Substitutions in an antibody against a Dyadobacter response regulator

The target is a response regulator transcription factor from Dyadobacter: MLDNYKTSKKRDLLTPRQNEIARYLIQGLCTSFIAEKTGLHISTISTFKSAIFQKLGIDNVLKLKQILEADEN

The starting antibody Fv, its heavy (H:) and light (L:) chains each numbered sequentially: VH: QVQLVQSGAEVKKPGSSVKVSCKASGDSLYDYRVSWVRQAPGQGLEWMGGIALMADFTNYAPKFQDTVTITADKSTNTVYMEMRSLRSEDTAVYYCASGDLSSDNIGGFDPWGQGTLVTVSS VL: QSALTQPASVSGSPGQSITISCTGTSSNIGDTKYVSWYQQHPGKAPKLMIFDVSKRPSGVSNRFSGSKSGNTASLTISGLQVEDEADYYCSSANASLTKVVFGGGTKLTVL

The predicted pose of the binder on its target:
Amino acid sequence: MLDNYKTSKKRDLLTPRQNEIARYLIQGLCTSFIAEKTGLHISTISTFKSAIFQKLGIDNVLKLKQILEADEN
Amino acid sequence: QVQLVQSGAEVKKPGSSVKVSCKASGDSLYDYRVSWVRQAPGQGLEWMGGIALMADFTNYAPKFQDTVTITADKSTNTVYMEMRSLRSEDTAVYYCASGDLSSDNIGGFDPWGQGTLVTVSS
Amino acid sequence: QSALTQPASVSGSPGQSITISCTGTSSNIGDTKYVSWYQQHPGKAPKLMIFDVSKRPSGVSNRFSGSKSGNTASLTISGLQVEDEADYYCSSANASLTKVVFGGGTKLTVL
């Protein structure tokens, strides 16, 4: 199972909407700004963070950034 | 405004399963969080879990995570709550209740479905 | 026991004000802004009366107000009317709205 993840991009596990939110998060944008930019409630941005972190098995934005930057290279 | 209409009352035997539906009209469930809340006769409200379709996220209160599955069918604009291994103490009115993911009042539940009575008796 | 403690009952006369308390901990009342109040008449679904501690949804009378001090939230109903007789529930949620708890409920009697 772990070896399969080495041959595919982890961002492919995320929905298009989750990917959009994840990219804002790794740019260092605060949740209130992301909420304003997307028209979503700030608690909804927190829900997205929980969903993204759960799918990727991570617990912070630094790890998210490492994953997404590795996938782009 | 979204409106939530639930499936009809059910009578079940202990050990069986029930699947209650919550159909939305007037708006797409994609934009909503939908929770399930139950109320045993003469008792208070108890949150069971919820689903946020846009965020692709479903979660449960610890008490229910082994027996409850919440799913959604976007094509029919319907959320389902399935409860397995029913016991007599699971007799309750089961409500779906929602919040718009972009609304200021999302921290509260508005609107609610009309409720579905599930009776579990031997 | 409910995670949030409410009195089992309160009563008041028409025209009076009453307050219903909802006591929890720092984690489920003190530190969250997601505190809500619901009114439930017999045989009916709950109706949202207050959200975010003190905000009223559109269509809810300004006779209903909410507040919080420390780990206790309060619902105040001024100008009490016979139709206010119902069960009232507080609830709280965490920042991501993934943990929701309700109080045990309070029966309001209008005498």

All structures here are predicted, and the binding outcomes are computed from their interfaces rather than measured.

Round 1 makes H:S102D and L:Y34L in the starting design, the first reference. H:Ser102 rests against the target's Leu40, and L:Tyr34 against its His41 and Ser43 (target residues carry no prefix). Does this pair give the target a stronger predicted partner?

Prediction: No, a far weaker one. The variant has no reliable binding pose. A charge beside hydrophobic Leu40 or the loss of the aromatic ring against His41 could be responsible.

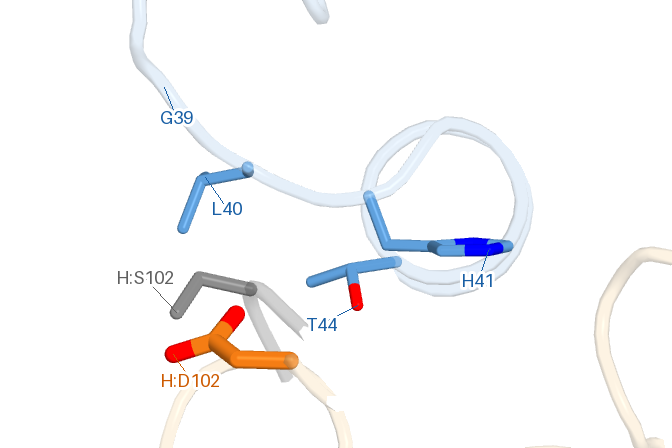
H:S102D near Leu40, His41 and Thr44, with the old side chain gray, the new one orange and target residues blue. Here and below, any dashes link polar atoms that lie close in one sampled model; the text counts only contacts that most of the models share.

Round 2 makes H:D100N, H:S102K and H:S103I in CDR-H3. H:Asp100 has no steady target contact, H:Ser102 touches Leu40, and H:Ser103 grazes His41. Is modelled binding worse or better?

Prediction: Better, and this variant becomes the reference. H:Lys102 forms a backbone-to-backbone hydrogen bond with His41, and H:Ile103 does likewise with Gly39 while packing against it. H:Asn105 takes over from H:Ile106 in contacting His41. Closer pairing of CDR-H3 with this target loop probably helps, though no substitution can be credited alone.

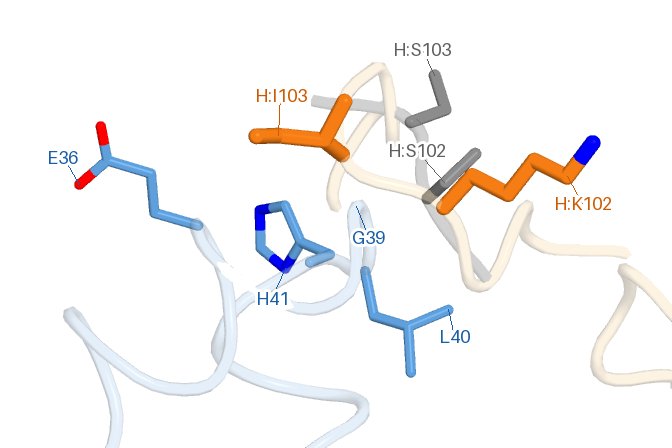
H:S102K and H:S103I beside Glu36, Gly39, Leu40 and His41.

Round 3 makes H:F57W in CDR-H2, where H:Phe57 lies against Thr47, Ser50 and Ala51 on a target helix. Is predicted binding preserved?

Prediction: No, it is greatly reduced. H:Trp57 still meets Thr47 and Ala51, but not Ser50, and the pose shifts. H:Ile103 loses its hydrogen bond to Gly39, and H:Asn105 and L:Tyr34 lose their packing against His41. The larger ring seems to fit only by displacing the antibody.

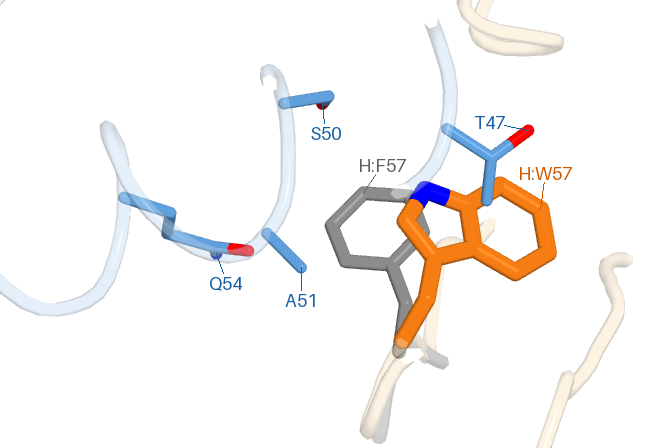
H:F57W beside Thr47, Ser50, Ala51 and Gln54.

Round 4 makes H:R33A in CDR-H1, where H:Arg33 hydrogen-bonds to Thr47. Is this likely to strengthen computed binding?

Prediction: No, it probably weakens it. H:Ala33 makes no steady target contact, presumably because a methyl group has neither arginine's reach nor its hydrogen-bond donors.

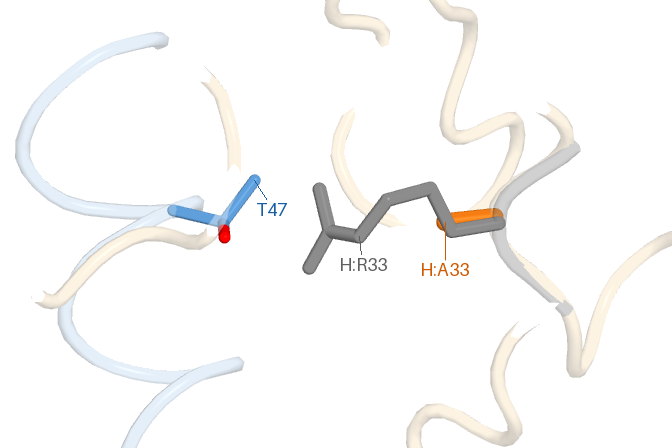
H:R33A shown with Thr47.

Round 5 makes H:L101S in CDR-H3. The backbone of H:Leu101 hydrogen-bonds to Thr44 and to the backbone of His41, and the residue also packs against Thr44. How does the variant's predicted affinity compare with the reference?

Prediction: It falls far short. H:Ser101 keeps the same contacts, while H:Lys102 loses its bond to His41 and H:Ala55 gains contact with Thr47. These changes do not readily explain so large a drop. Leucine's nonpolar bulk may cover Thr44 in a way serine cannot.

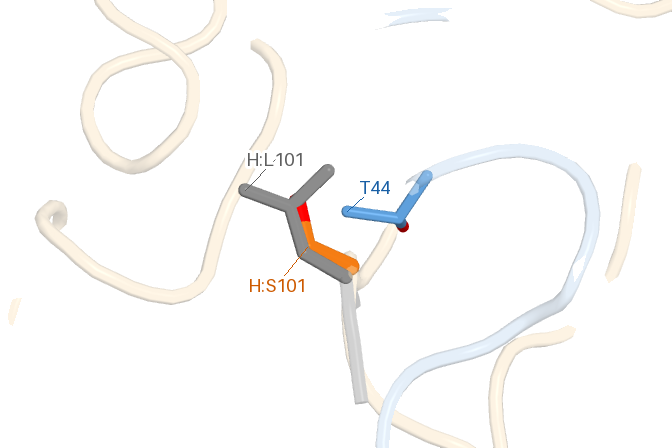
H:L101S beside Thr44.

Round 6 combines H:Y30W in CDR-H1 with H:A55F and H:D56G in CDR-H2. H:Tyr30 brushes Arg17. H:Ala55 sits against Phe48 and hydrogen-bonds through its backbone to Gln18, while H:Asp56 touches Thr15 and forms a salt bridge with Lys55. Is the variant expected to be a stronger partner?

Prediction: No, a much weaker one. No dependable pose emerges. Glycine cannot form the salt bridge and phenylalanine may crowd Phe48, but these effects cannot be separated from each other or from that of the tryptophan.

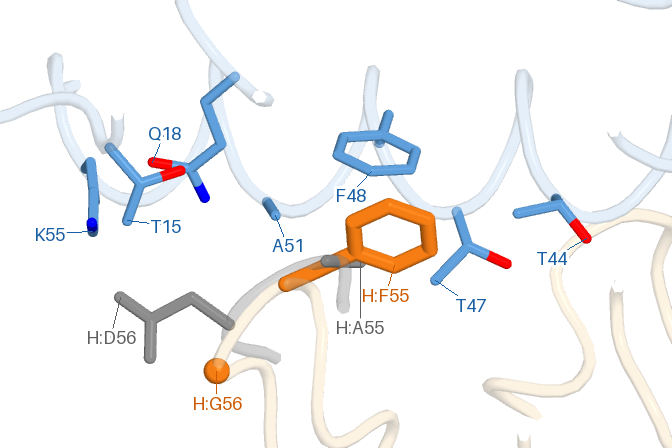
H:A55F and H:D56G laid onto the earlier design's pose, near Thr15, Gln18, Phe48 and Lys55.

Round 7 makes H:R33S, replacing the arginine that hydrogen-bonds to Thr47. Is computed binding worse or better?

Prediction: Worse. H:Ser33 has no steady target contact. H:Leu101 and H:Lys102 lose their backbone bonds to His41, and H:Leu101 stops packing against Thr44. New contacts from H:Ala55 to Thr47, H:Asp104 to His41 and the H:Thr58 backbone to Gln54 do not compensate. Serine is polar but, like alanine, probably too short to reach Thr47.

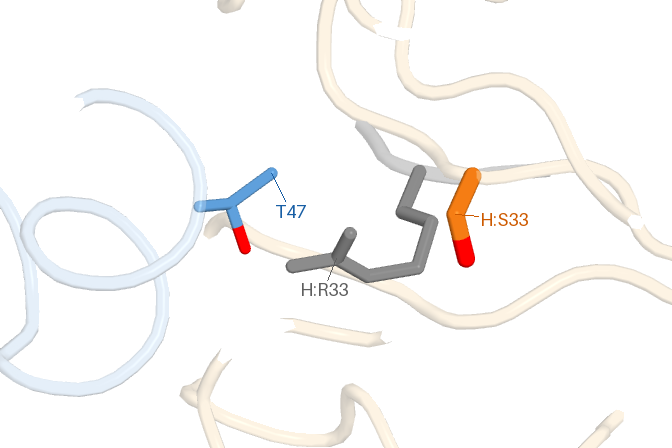
H:R33S shown with Thr47.

Round 8 pairs H:L53Q in CDR-H2 with L:A95E in CDR-L3. H:Leu53 has no steady target contact, and L:Ala95 only skims Ser43 and Ser46. Is modelled binding preserved?

Prediction: Preserved and improved, so both substitutions enter the reference. L:Glu95 packs against Ser46 and H:Gln53 remains without steady contact, while H:Lys102 loses its backbone bond to His41. The longer, polar glutamate may suit this serine-bearing helix surface, although an indirect contribution from H:Gln53 is also possible.

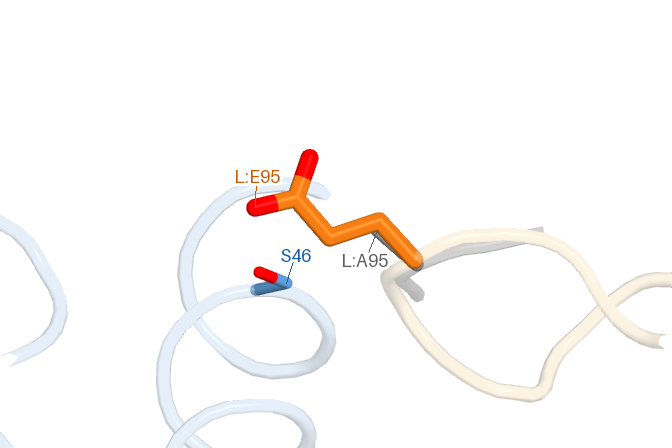
L:A95E beside Ser46.

Round 9 makes H:K102G and H:I103S. H:Lys102 now lightly touches Gly39, Leu40 and His41, while H:Ile103 packs against Gly39 and bonds to its backbone. Is the pair likely to strengthen predicted binding?

Prediction: No, it probably weakens it greatly. Both new residues merely graze His41, and the hold on Gly39 is gone. L:Leu97 also leaves Ser43, though H:Phe57 gains Gln54. Smaller side chains and a more flexible backbone may leave CDR-H3 less able to keep its pairing with the target loop.

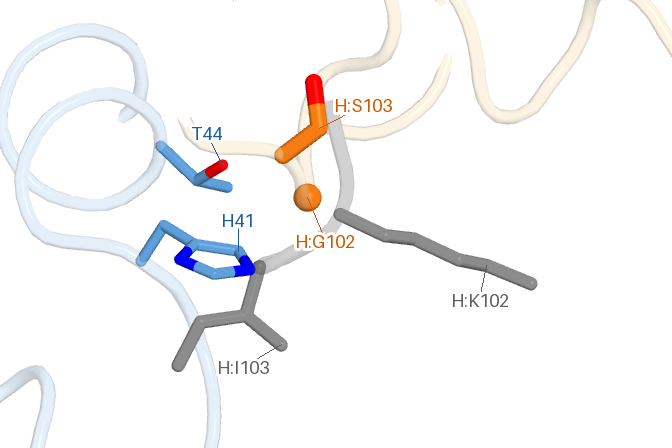
H:K102G and H:I103S near His41 and Thr44, with the old binder laid onto the new pose.

Round 10 combines H:D56E with H:K102G. H:Asp56 contacts Thr15 and pairs with the charge of Lys55, while H:Lys102 brushes the loop from Gly39 to His41. How does computed affinity compare with the reference?

Prediction: It falls far short, with no trustworthy pose. Glutamate keeps the charge, but its extra length may misplace it. However, H:K102G also features in round 9 and could account for the loss itself.

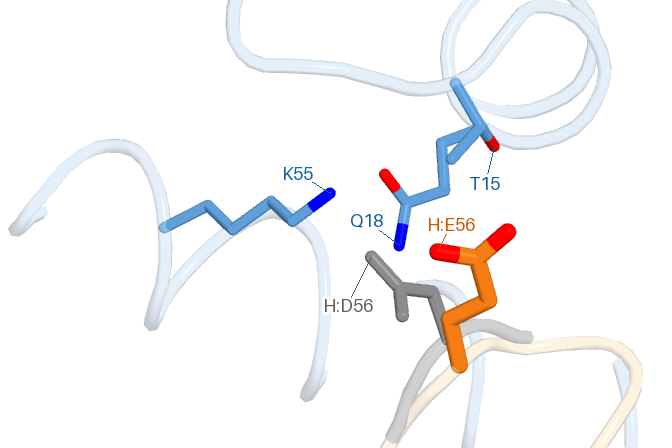
H:D56E shown with Thr15, Gln18 and Lys55.

Round 11 makes H:A55F and H:F57S. H:Ala55 contacts Gln18 and Phe48, and H:Phe57 covers Thr47, Ser50 and Ala51. Does the target gain a stronger predicted partner?

Prediction: No, a far weaker one. The antibody cannot be placed with confidence. The pair plausibly adds bulk where there is little room while removing the ring that covers the helix.

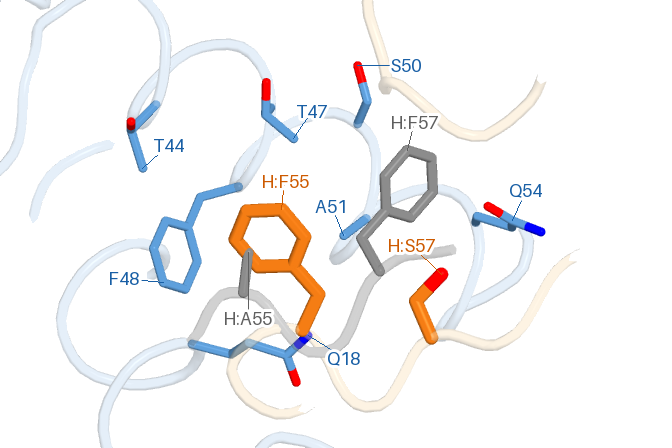
H:A55F and H:F57S near Gln18, Thr47, Phe48, Ser50 and Ala51.

Round 12 makes H:A55L alone, at the alanine that lies against Phe48 and bonds through its backbone to Gln18. Is modelled binding worse or better?

Prediction: Far worse, and no convincing pose is found. This isolates position 55 and suggests that the space beside Phe48 admits only a small side chain, consistent with both variants containing H:A55F.

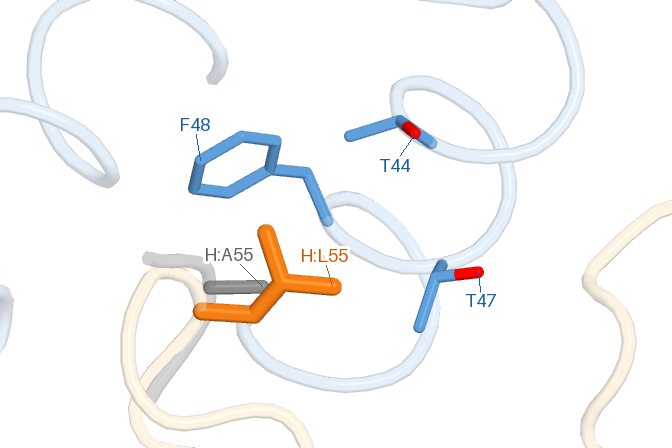
H:A55L shown with Thr44, Thr47 and Phe48.

Round 13 combines H:D56P, L:Y34R and L:S96T. H:Asp56 contacts Thr15 and Lys55, and L:Tyr34 in CDR-L1 meets His41 and Ser43. L:Ser96 in CDR-L3 touches Ser46 and hydrogen-bonds through its backbone to Thr47. Is predicted binding preserved?

Prediction: No, it is sharply reduced, and the pose is too uncertain to assign contacts. Proline removes a charge and constrains the backbone, arginine replaces an aromatic ring with a flexible cation, and threonine adds a branch. Any of these might contribute.

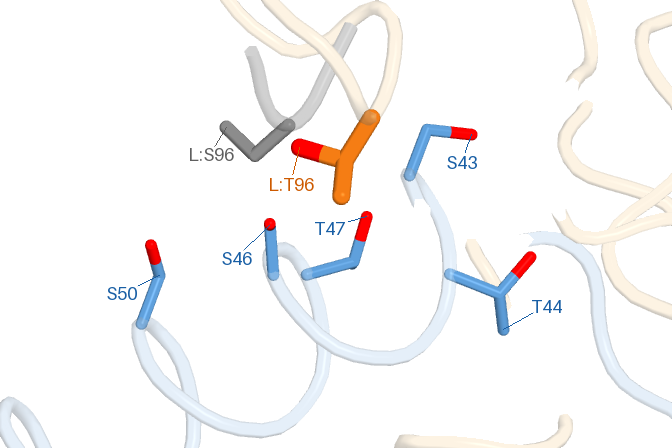
L:S96T laid onto the earlier design's pose, near Ser43, Ser46 and Thr47.

Round 14 makes H:L101R and L:Y34V. H:Leu101 bonds through its backbone to His41 and Thr44 and packs against the latter, while L:Tyr34 rests on His41 and Ser43. Is this likely to strengthen computed binding?

Prediction: No, it probably weakens it severely. H:Arg101 only grazes His41 and Thr44, H:Ala55 gains Thr47, and H:Phe57 gains Gln54. In the light chain, L:Val34 has no steady contact and L:Leu97 loses Ser43. Arginine may fit poorly in leucine's place, and valine is probably too short to stand in for tyrosine.

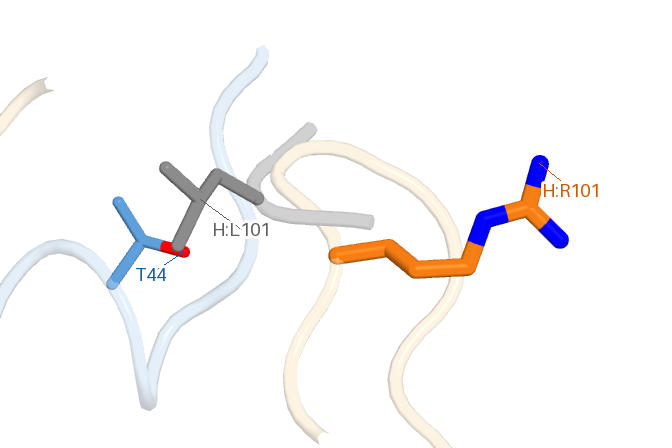
H:L101R shown with Thr44.

Round 15 makes H:N105G in CDR-H3, where H:Asn105 now has only a glancing contact with His41. How does predicted affinity compare with the reference?

Prediction: The variant outperforms the reference and replaces it. H:Gly105 also just grazes His41, but H:Lys102 regains its backbone bond to that residue. Glycine's conformational freedom may let the loop settle more comfortably against the target.

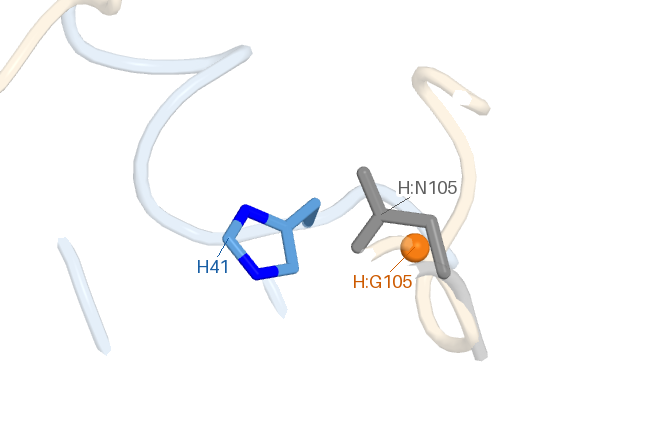
H:N105G near His41.

Round 16 combines H:D56N, L:Y34T and L:L97F. H:Asp56 touches Thr15 and forms the Lys55 salt bridge, L:Tyr34 meets His41 and Ser43, and L:Leu97 in CDR-L3 lies against Ser43. Is the variant expected to be a stronger partner?

Prediction: No, a much weaker one, without a reliable pose. Asparagine keeps aspartate's size but lacks its charge, which may matter beside Lys55. Losing the tyrosine ring or crowding Ser43 with phenylalanine could matter just as much.

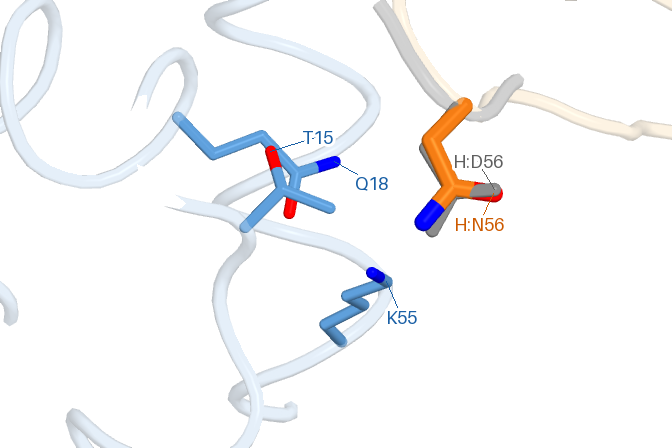
H:D56N shown with Thr15, Gln18 and Lys55.

The best design overall comes from round 15 and is predicted to bind far better than the start. It carries H:L53Q, H:D100N, H:S102K, H:S103I, H:N105G and L:A95E.

Its sequence is: VH: QVQLVQSGAEVKKPGSSVKVSCKASGDSLYDYRVSWVRQAPGQGLEWMGGIAQMADFTNYAPKFQDTVTITADKSTNTVYMEMRSLRSEDTAVYYCASGNLKIDGIGGFDPWGQGTLVTVSS VL: QSALTQPASVSGSPGQSITISCTGTSSNIGDTKYVSWYQQHPGKAPKLMIFDVSKRPSGVSNRFSGSKSGNTASLTISGLQVEDEADYYCSSANESLTKVVFGGGTKLTVL

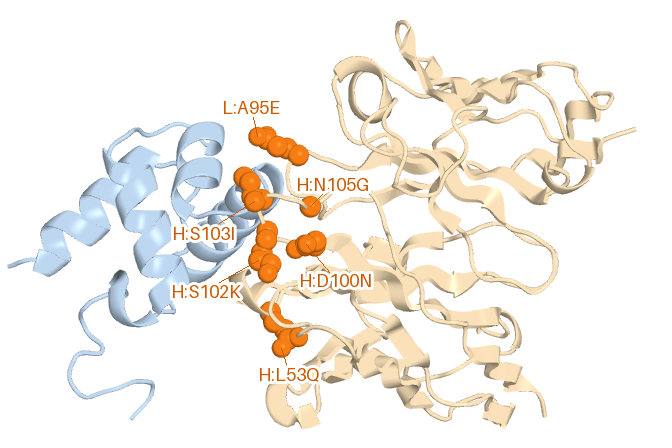
The final complex, with the target pale blue, the antibody pale orange and side chains that differ from the start as orange spheres.

The predictions favor a binder whose CDR-H3 backbone, at positions 101 to 103, pairs with the target loop from Gly39 to His41. Leucine is preferred to serine at 101, against Thr44, and glycine to asparagine at 105. H:Lys102 and H:Ile103 are supported as a group with H:Asn100, and L:Glu95, beside Ser46, as a pair with H:Gln53.

Along the target helix, they favor a long hydrogen-bond donor like H:Arg33 for Thr47, a small residue like H:Ala55 beside Phe48, and a ring the size of H:Phe57 over Thr47, Ser50 and Ala51. The best design also keeps acidic H:Asp56 opposite Lys55, aromatic L:Tyr34 against His41 and Ser43, and L:Ser96 and L:Leu97 on the helix, though these are altered only in combinations. Nonpolar H:Met54 packs against Leu40 and Phe48 and is untested.

In the heavy chain, the predictions argue against shortening position 33, enlarging 55 or 57, or putting serine at 101. With less certainty about the individual cause, they also disfavor H:Gly102 and the replacement of H:Asp56 or L:Tyr34.